# Supplementary Note: Sequence changes in a nanobody directed at an actinomycete carrier domain

The surface considered here is a compact patch on a small helical protein, formed by the faces of neighbouring helices and the loops beside them. Its middle is greasy, with leucine and methionine side chains exposed. Around these lie serine and threonine hydroxyls, several acidic side chains and a single arginine. A binder covering this patch therefore meets a nonpolar centre with a polar, largely negative rim.

The target is a carrier domain-containing protein from Actinomycetes; carrier domains hold biosynthetic intermediates on a flexible, covalently attached arm. The binder is a nanobody, a single antibody domain that contacts its target mainly through three loops, CDR1 to CDR3. All structures and all changes in binding described here are computed predictions, not laboratory observations.

Target sequence: MDATTANDLSSKVLATVITAVQRVYSGEVDENLDLIAAGFDSLSSMELTTILEQELGVDCTLADIFDTTSLVELADLLVQRINEAGNR

Starting binder sequence: QVQLQESGGGSVQPGGSLTLSCAASGYSGRILVMGWFRQAPGKENEGVAAIDFVIDITTYADSVKGRFTISRDNAKDTVYLRMNSLKPEDTAIYYCASTYLDLRTGKQYKYWGQGTQVTVSS

Predicted complex (target, then binder):
Amino acid sequence: MDATTANDLSSKVLATVITAVQRVYSGEVDENLDLIAAGFDSLSSMELTTILEQELGVDCTLADIFDTTSLVELADLLVQRINEAGNR
Amino acid sequence: QVQLQESGGGSVQPGGSLTLSCAASGYSGRILVMGWFRQAPGKENEGVAAIDFVIDITTYADSVKGRFTISRDNAKDTVYLRMNSLKPEDTAIYYCASTYLDLRTGKQYKYWGQGTQVTVSS
Repeated sequence: MDATTANDLSSKVLATVITAVQRVYSGEVDENLDLIAAGFDSLSSMELTTILEQELGVDCTLADIFDTTSLVELADLLVQRINEAGNR
Repeated sequence: QVQLQESGGGSVQPGGSLTLSCAASGYSGRILVMGWFRQAPGKENEGVAAIDFVIDITTYADSVKGRFTISRDNAKDTVYLRMNSLKPEDTAIYYCASTYLDLRTGKQYKYWGQGTQVTVSS
């Protein structure tokens, strides 16, 4: 995958993450949002990870919500998983 | 391997009640959260209710608050969704979901049931 294609995937995944968060969170959403600091609970976290798995075709867990501090960081994690699935 | 089995779905008239159940089996670690999701024809999957097994807190979607109650039977790793005052908008396939921690590896997994149909119509 060349650098242009990698940037396109990263942009698409980030946009998908932002859109998914907007579906379950009523506050302001941007790429720097920290989901735990924003108060995501068990239902919203399960809901978000389910949407992301459906949209992106890769696993997403509650630990992924806990281990990231921005939507950019979460998107980067998911990009890595998409790339790993493609190499298999 | 964790398995989730839903039951209790069916057809009722508006204003009616149903209780769904979801039994978890085959686990060798810890269930962290169990919850209910639903998908109506042509619509996206949405969260309905969840119960956190670690802190015993329940959460609900705004659309079902006051009408639905999630509860658990600690002895059987079973959760229930008591649905009262049902509306046609509640018609959907209802899925049980669970987040599971494998104590051997420290990894978390998500499991889904096969779904049970709830239909609310005249």

Binder residues are numbered sequentially along the chain, not by an antibody scheme. On the target, Ser42, Leu43, Met46, Glu47, Thr49, Thr50, Glu53, Leu62 and Ala63 lie in helices, as does Arg23, while Asp41, Asp59, Cys60 and Thr61 lie in loops. The model does not settle on a reliable placement for the starting binder, so its contacts cannot be read. Each trial is compared with the template, the best design so far.

## 1. Trial 1: V33Q

Val33 sits in CDR1 of the binder. The mutation V33Q replaces its small nonpolar side chain with a longer, polar amide. What Val33 touches in the starting design is unknown.

Introduced into this binder, V33Q is predicted to be a setback for binding. The variant has no reliable placement either, so the contacts do not explain the result. The template remains the starting design.

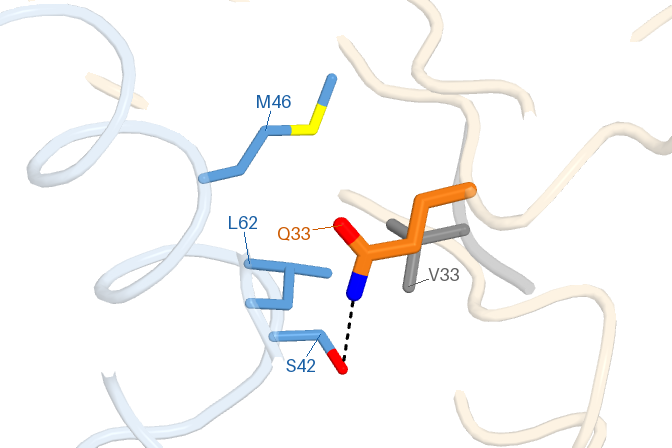
Close-up of V33Q, with the old side chain in gray, the new one in orange and target residues Ser42, Met46 and Leu62 in blue. Only one of the repeated predictions is pictured each time, with dashes for its possible hydrogen bonds; the text follows the consensus of the predictions, so the two can differ.

## 2. Trial 2: A50L + Q108E

Two mutations enter together. A50L enlarges a nonpolar side chain in CDR2, and Q108E exchanges a neutral amide in CDR3 for a negatively charged acid. Neither old residue has a contact that can be read.

It seems that the A50L + Q108E variant is predicted to bind the target far more strongly than the template. A dependable pose now appears. Leu50 rests against target Ser42, Leu43 and Met46; Glu108 packs against Thr61 and Leu62, and its side chain hydrogen-bonds to the backbone of Leu62 and Ala63. The larger nonpolar residue probably suits the greasy centre, but the two contributions are not separated here. Both mutations enter the template.

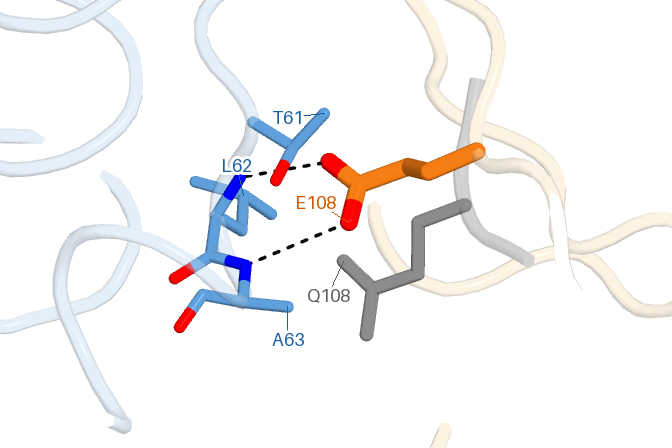
Close-up of Q108E beside target residues Thr61, Leu62 and Ala63.

## 3. Trial 3: V33L + L50R

In the template, Val33 packs on target Leu62, and Leu50 covers Ser42, Leu43 and Met46. V33L lengthens the first side chain; L50R puts a long, positively charged one in place of the second.

Predicted binding after V33L + L50R is much weaker. The model loses its dependable pose, and with it every readable contact. A likely reason is that charged Arg50 is a poor substitute for leucine against Leu43 and Met46, though the part played by V33L cannot be told apart. The template is unchanged.

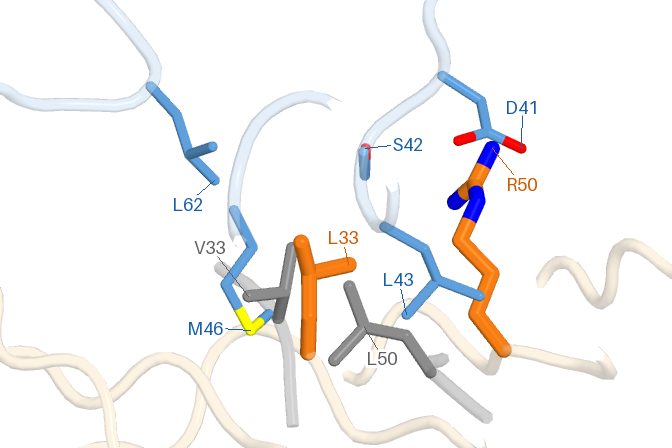
Close-up of V33L and L50R, with target residues Asp41, Ser42, Leu43, Met46 and Leu62.

## 4. Trial 4: V33I + T59I

V33I adds slight bulk in CDR1, where Val33 touches target Leu62. T59I makes a CDR2 position fully nonpolar; Thr59 lies against Asp41 and Leu43.

Introduced into this binder, V33I + T59I is predicted to be a neutral change for binding. Ile33 reaches Met46 as well as Leu62, and Ile59 keeps the contacts of Thr59. Binder Trp112 gains packing on Met46 while Leu50 loses it, so gains and losses may roughly cancel. Neither mutation is carried forward.

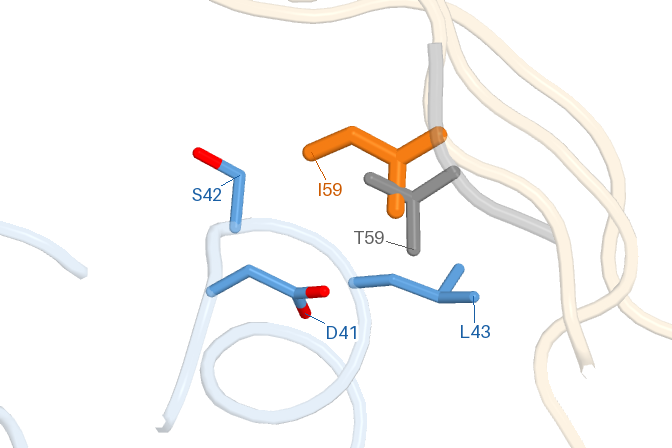
Close-up of T59I near target residues Asp41, Ser42 and Leu43.

## 5. Trial 5: D52N + E108D

Asp52, in CDR2, hydrogen-bonds to target Ser42; D52N removes its charge. Glu108 packs on Thr61 and Leu62 and hydrogen-bonds through its side chain to the backbone of Leu62 and Ala63; E108D keeps the charge but shortens the side chain.

It seems that the D52N + E108D variant is predicted to bind the target far less strongly than the template. No reliable interface remains to inspect. The shorter acid may fail to reach where glutamate does, but the loss cannot be assigned to either mutation alone. Asp52 and Glu108 stay.

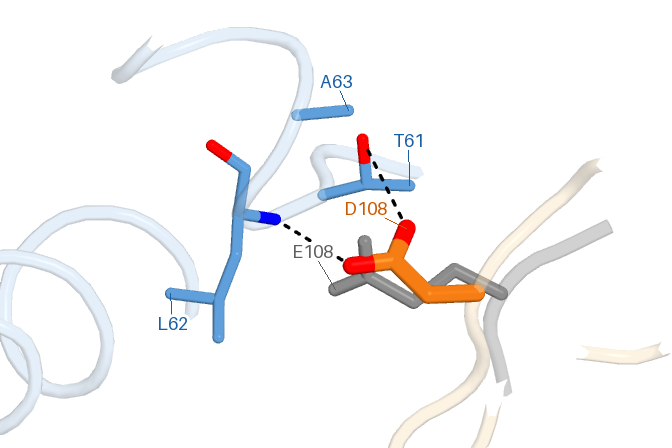
Close-up of E108D, with target residues Thr61, Leu62 and Ala63.

## 6. Trial 6: T99H + K110Y

Both positions are in CDR3. Thr99 packs on target Met46. Lys110 also packs there, hydrogen-bonds to Thr49 and to the backbone of Cys60, and forms a salt bridge with Glu53. T99H brings in an aromatic ring, and K110Y trades a positive charge for a neutral phenol.

Predicted binding after T99H + K110Y is much weaker. The pose becomes uncertain and neither new side chain has a contact that can be trusted. Tyrosine cannot replace the salt bridge to Glu53, a probable part of the loss, although T99H may contribute too. The template keeps Thr99 and Lys110.

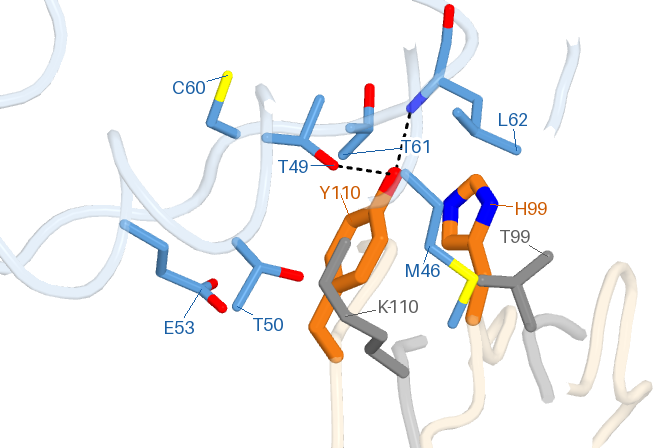
Close-up of T99H and K110Y, with target residues Met46, Thr49, Thr50, Glu53, Cys60, Thr61 and Leu62.

## 7. Trial 7: V33N

V33N tests CDR1 alone, exchanging a nonpolar side chain for a polar one of similar size. Val33 packs on target Leu62.

Introduced into this binder, V33N is predicted to be a setback for binding. Asn33 makes only marginal contact with Met46 and Leu62, and both Leu50 and Thr99 lose their packing on Met46. The likely cause is polarity: an amide gains little from nonpolar neighbours. Val33 is retained.

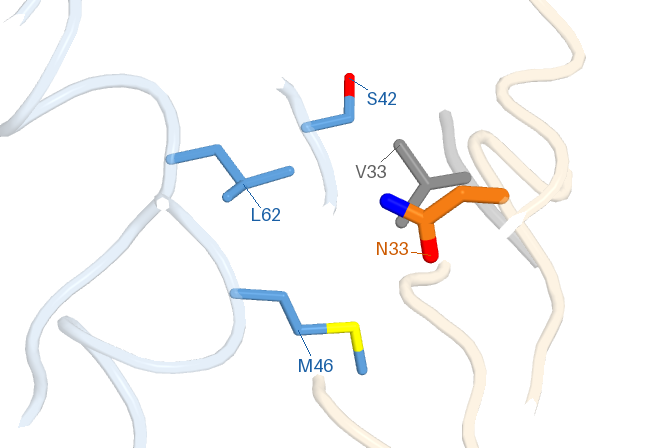
Close-up of V33N near target residues Ser42, Met46 and Leu62.

## 8. Trial 8: T99F

T99F places a large aromatic ring in CDR3, where Thr99 packs on target Met46.

It seems that the T99F variant is predicted to bind the target far less strongly than the template. The docked arrangement is no longer reliable, so Phe99 has no contact to describe. Since this is the only mutation, the ring's size is a reasonable suspect. Thr99 stays in the template.

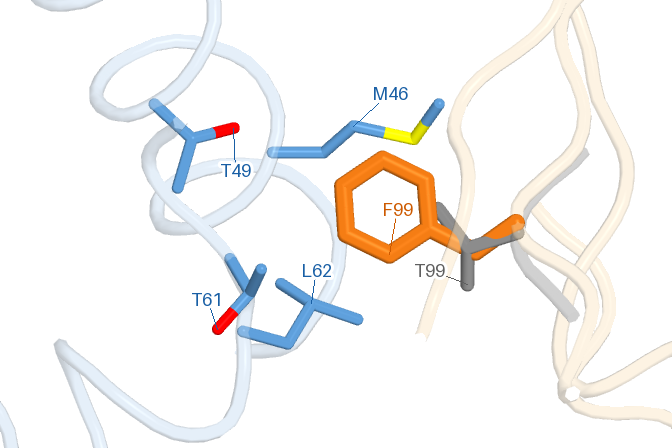
Close-up of T99F, with target residues Met46, Thr49, Thr61 and Leu62.

## 9. Trial 9: T99V

T99V keeps the side chain at nearly the same size but replaces its hydroxyl with a methyl group. Thr99 touches target Met46.

Predicted binding after T99V is stronger. Val99 packs on Leu62 as well as Met46, and binder Trp112 also gains contact with Met46. A compact, fully nonpolar side chain probably fits this greasy spot better than threonine. T99V joins the template.

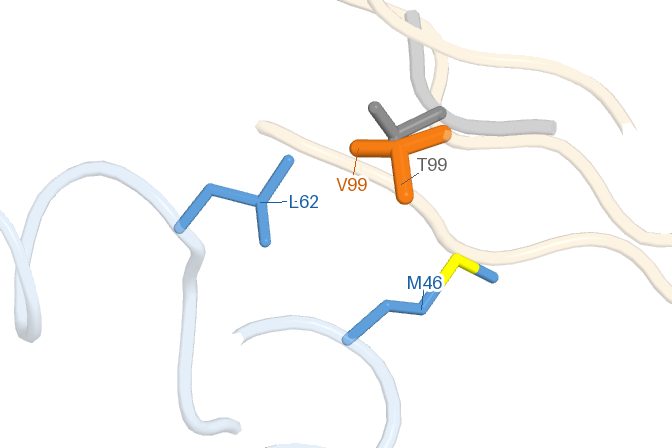
Close-up of T99V beside target residues Met46 and Leu62.

## 10. Trial 10: T59F

T59F puts an aromatic ring in CDR2, where Thr59 packs on target Asp41.

Introduced into this binder, T59F is predicted to be a neutral change for binding. Phe59 lies against Ser42 in addition to Asp41. The larger surface seems to be tolerated here without a clear benefit. The template keeps Thr59.

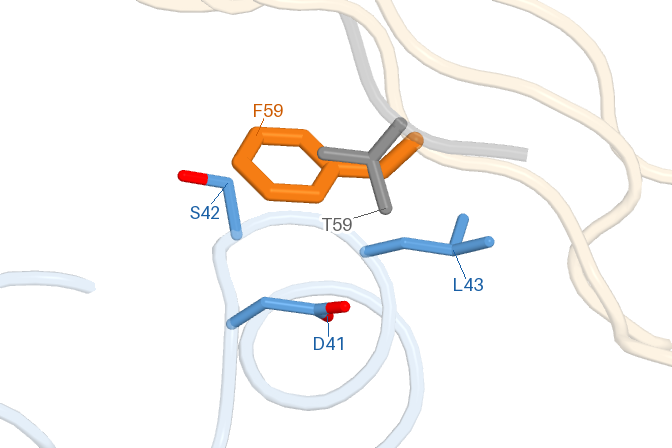
Close-up of T59F near target residues Asp41, Ser42 and Leu43.

## 11. Trial 11: T59F + Y100Q + Y109S

T59F returns with two CDR3 mutations, Y100Q and Y109S, which replace aromatic side chains with smaller polar ones. Thr59 packs on target Asp41; Tyr100 and Tyr109 have no steady target contact.

It seems that the T59F + Y100Q + Y109S variant is predicted to bind the target more strongly than the template. Phe59 now packs on Asp41, Ser42 and Leu43, while Gln100 and Ser109 still lack steady contacts. Because T59F alone is neutral, the gain probably depends on one or both CDR3 mutations, but the contacts do not show how. All three enter the template.

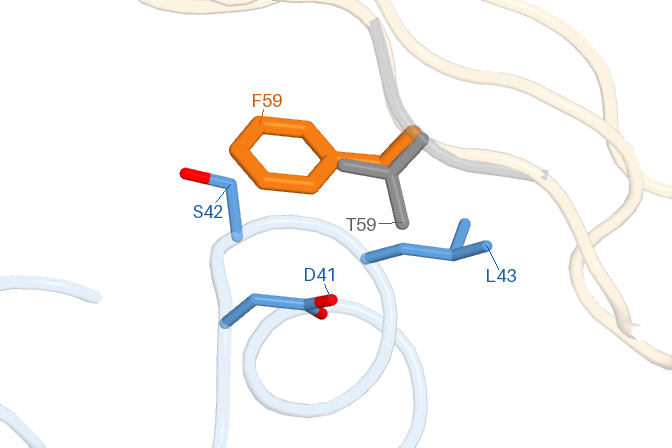
Close-up of T59F, with target residues Asp41, Ser42 and Leu43.

## 12. Trial 12: V54D

V54D introduces a negative charge in CDR2. Val54 has no steady contact with the target.

Predicted binding after V54D is about the same. Asp54 makes no steady contact either. Elsewhere, binder Lys107 gains a salt bridge with target Asp59, yet this brings no visible overall advantage. Val54 remains.

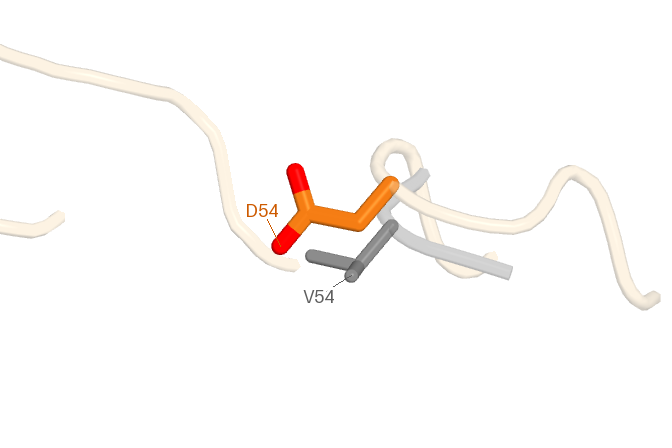
Close-up of V54D, where no target residue is near enough to be drawn.

## 13. Trial 13: L50M + S98H + K110R

Leu50 covers target Ser42, Leu43 and Met46; Ser98 only grazes Met46. Lys110 packs on Met46, Thr49 and Glu53, hydrogen-bonds to Thr49 and the Cys60 backbone, and pairs with Glu53. L50M keeps a nonpolar side chain, S98H adds a ring, and K110R preserves positive charge in a bulkier form.

Introduced into this binder, L50M + S98H + K110R is predicted to be a setback for binding. Met50 keeps the leucine's contacts, and Arg110 retains the salt bridge and adds a hydrogen bond to Thr50. His98 has no steady contact, and framework Phe37 loses Leu43. The contacts do not single out a cause. None of the three is kept.

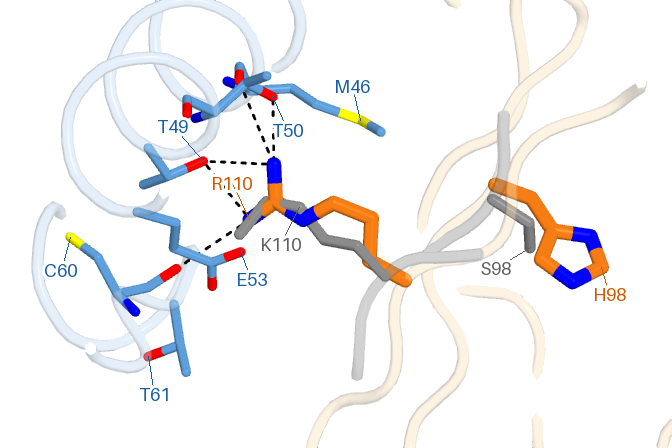
Close-up of S98H and K110R, with target residues Met46, Thr49, Thr50, Glu53, Cys60 and Thr61.

## 14. Trial 14: V99I + E108Q

Val99 packs on target Met46 and Leu62. Glu108 packs on Thr61 and Leu62, with side-chain hydrogen bonds to the backbone of Leu62 and Ala63. V99I adds bulk; E108Q removes charge at nearly constant size.

It seems that the V99I + E108Q variant is predicted to bind the target far less strongly than the template. Neither new residue makes steady contact; Val33 loses Leu62 and Trp112 loses Met46. Losing the acid's charge may matter, but V99I is not separated from it. Val99 and Glu108 remain.

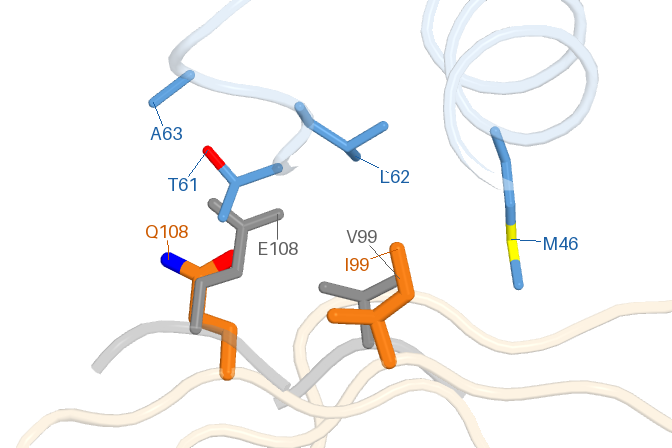
Close-up of V99I and E108Q near target residues Met46, Thr61, Leu62 and Ala63.

## 15. Trial 15: V33N + K107R + K110P

Val33 packs on target Leu62, Lys107 lies at the margin of Asp59, and Lys110 holds Glu53, Thr49 and Cys60 as before. V33N adds polarity, K107R conserves charge, and K110P removes a long charged side chain.

Predicted binding after V33N + K107R + K110P is much weaker. The model offers no dependable pose. Proline cannot form the salt bridge to Glu53, which probably contributes, though the three effects remain entangled. The template is unchanged.

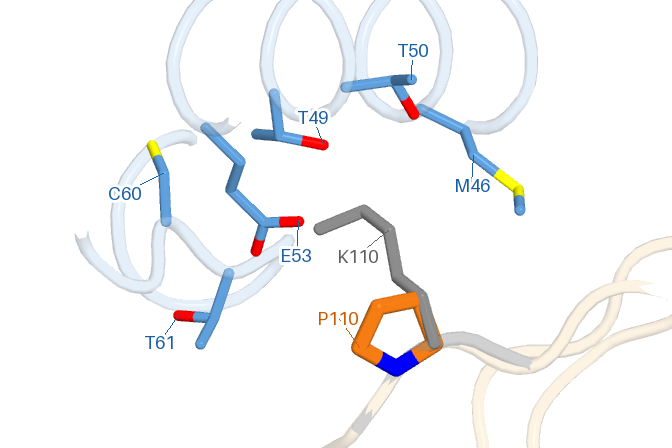
Close-up of K110P laid onto the earlier design's pose, with target residues Met46, Thr49, Thr50, Glu53, Cys60 and Thr61.

## 16. Trial 16: E108K

E108K reverses the charge at a single CDR3 position. Glu108 packs on target Thr61 and Leu62 and hydrogen-bonds to the backbone of Leu62 and Ala63.

Introduced into this binder, E108K is predicted to be a large setback for binding. No trustworthy contacts remain for Lys108. With no other mutation present, the result points to position 108 itself, and the reversed charge is the likeliest reason. Glu108 is kept.

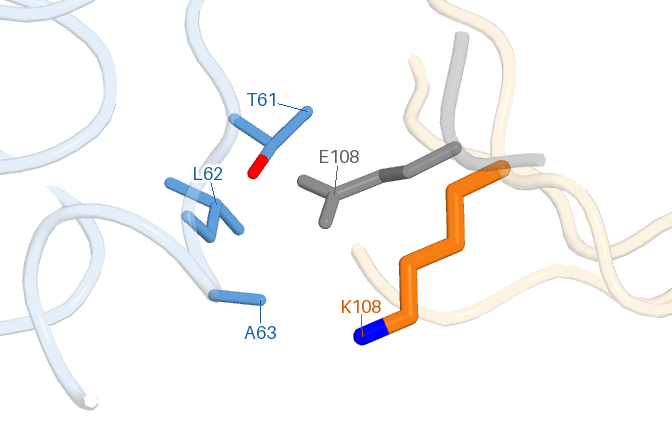
Close-up of E108K laid onto the earlier design's pose, with target residues Thr61, Leu62 and Ala63.

## Final design

The best design is the template set in trial 11. It carries A50L, T59F, T99V, Y100Q, Q108E and Y109S, and is predicted to bind far more strongly than the starting binder, through an interface the model places with confidence.

Final binder sequence: QVQLQESGGGSVQPGGSLTLSCAASGYSGRILVMGWFRQAPGKENEGVALIDFVIDITFYADSVKGRFTISRDNAKDTVYLRMNSLKPEDTAIYYCASVQLDLRTGKESKYWGQGTQVTVSS

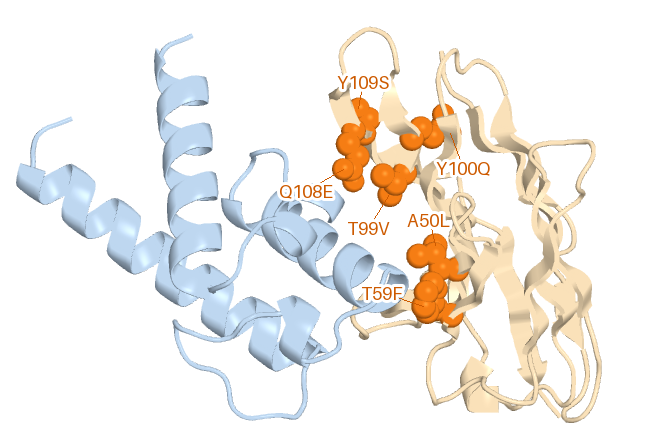
The whole final complex, with the target in pale blue, the binder in pale orange and the side chains that differ from the start as orange spheres.

Besides the loop contacts already described, the framework takes part. Phe37 packs on target Leu43, Met46 and Glu47, and Trp112 on Met46 and Thr50. Glu44 forms a salt bridge with Arg23, and the backbone of Gly47 hydrogen-bonds to Glu47.

## What this target wants from a binder

The predictions favor a compact nonpolar core facing Leu43, Met46 and Leu62. At position 33, valine serves well: asparagine alone is worse, glutamine was worse in the starting design, and isoleucine was neutral alongside T59I. At position 99, valine improves on threonine, while phenylalanine is far worse; isoleucine and histidine appear only in poor combinations. Leucine is the favored choice at position 50, though its benefit was never isolated, and arginine there coincided with a large loss.

Around that core, charge needs to match its place. Glutamate at 108 has the firmest support, since lysine alone is highly unfavorable; aspartate and glutamine also fared badly, but in company. Lysine at 110 suits Glu53, and its replacements by tyrosine and proline came with large losses, again in combinations. Asp52 is worth keeping for its contact with Ser42, with less certainty.

Position 59 is forgiving: threonine, isoleucine and phenylalanine all seem acceptable. Residues without steady contacts, such as those at 100 and 109, may still influence binding. The predictions advise against polar side chains at 33, a large ring at 99 and a positive charge at 108.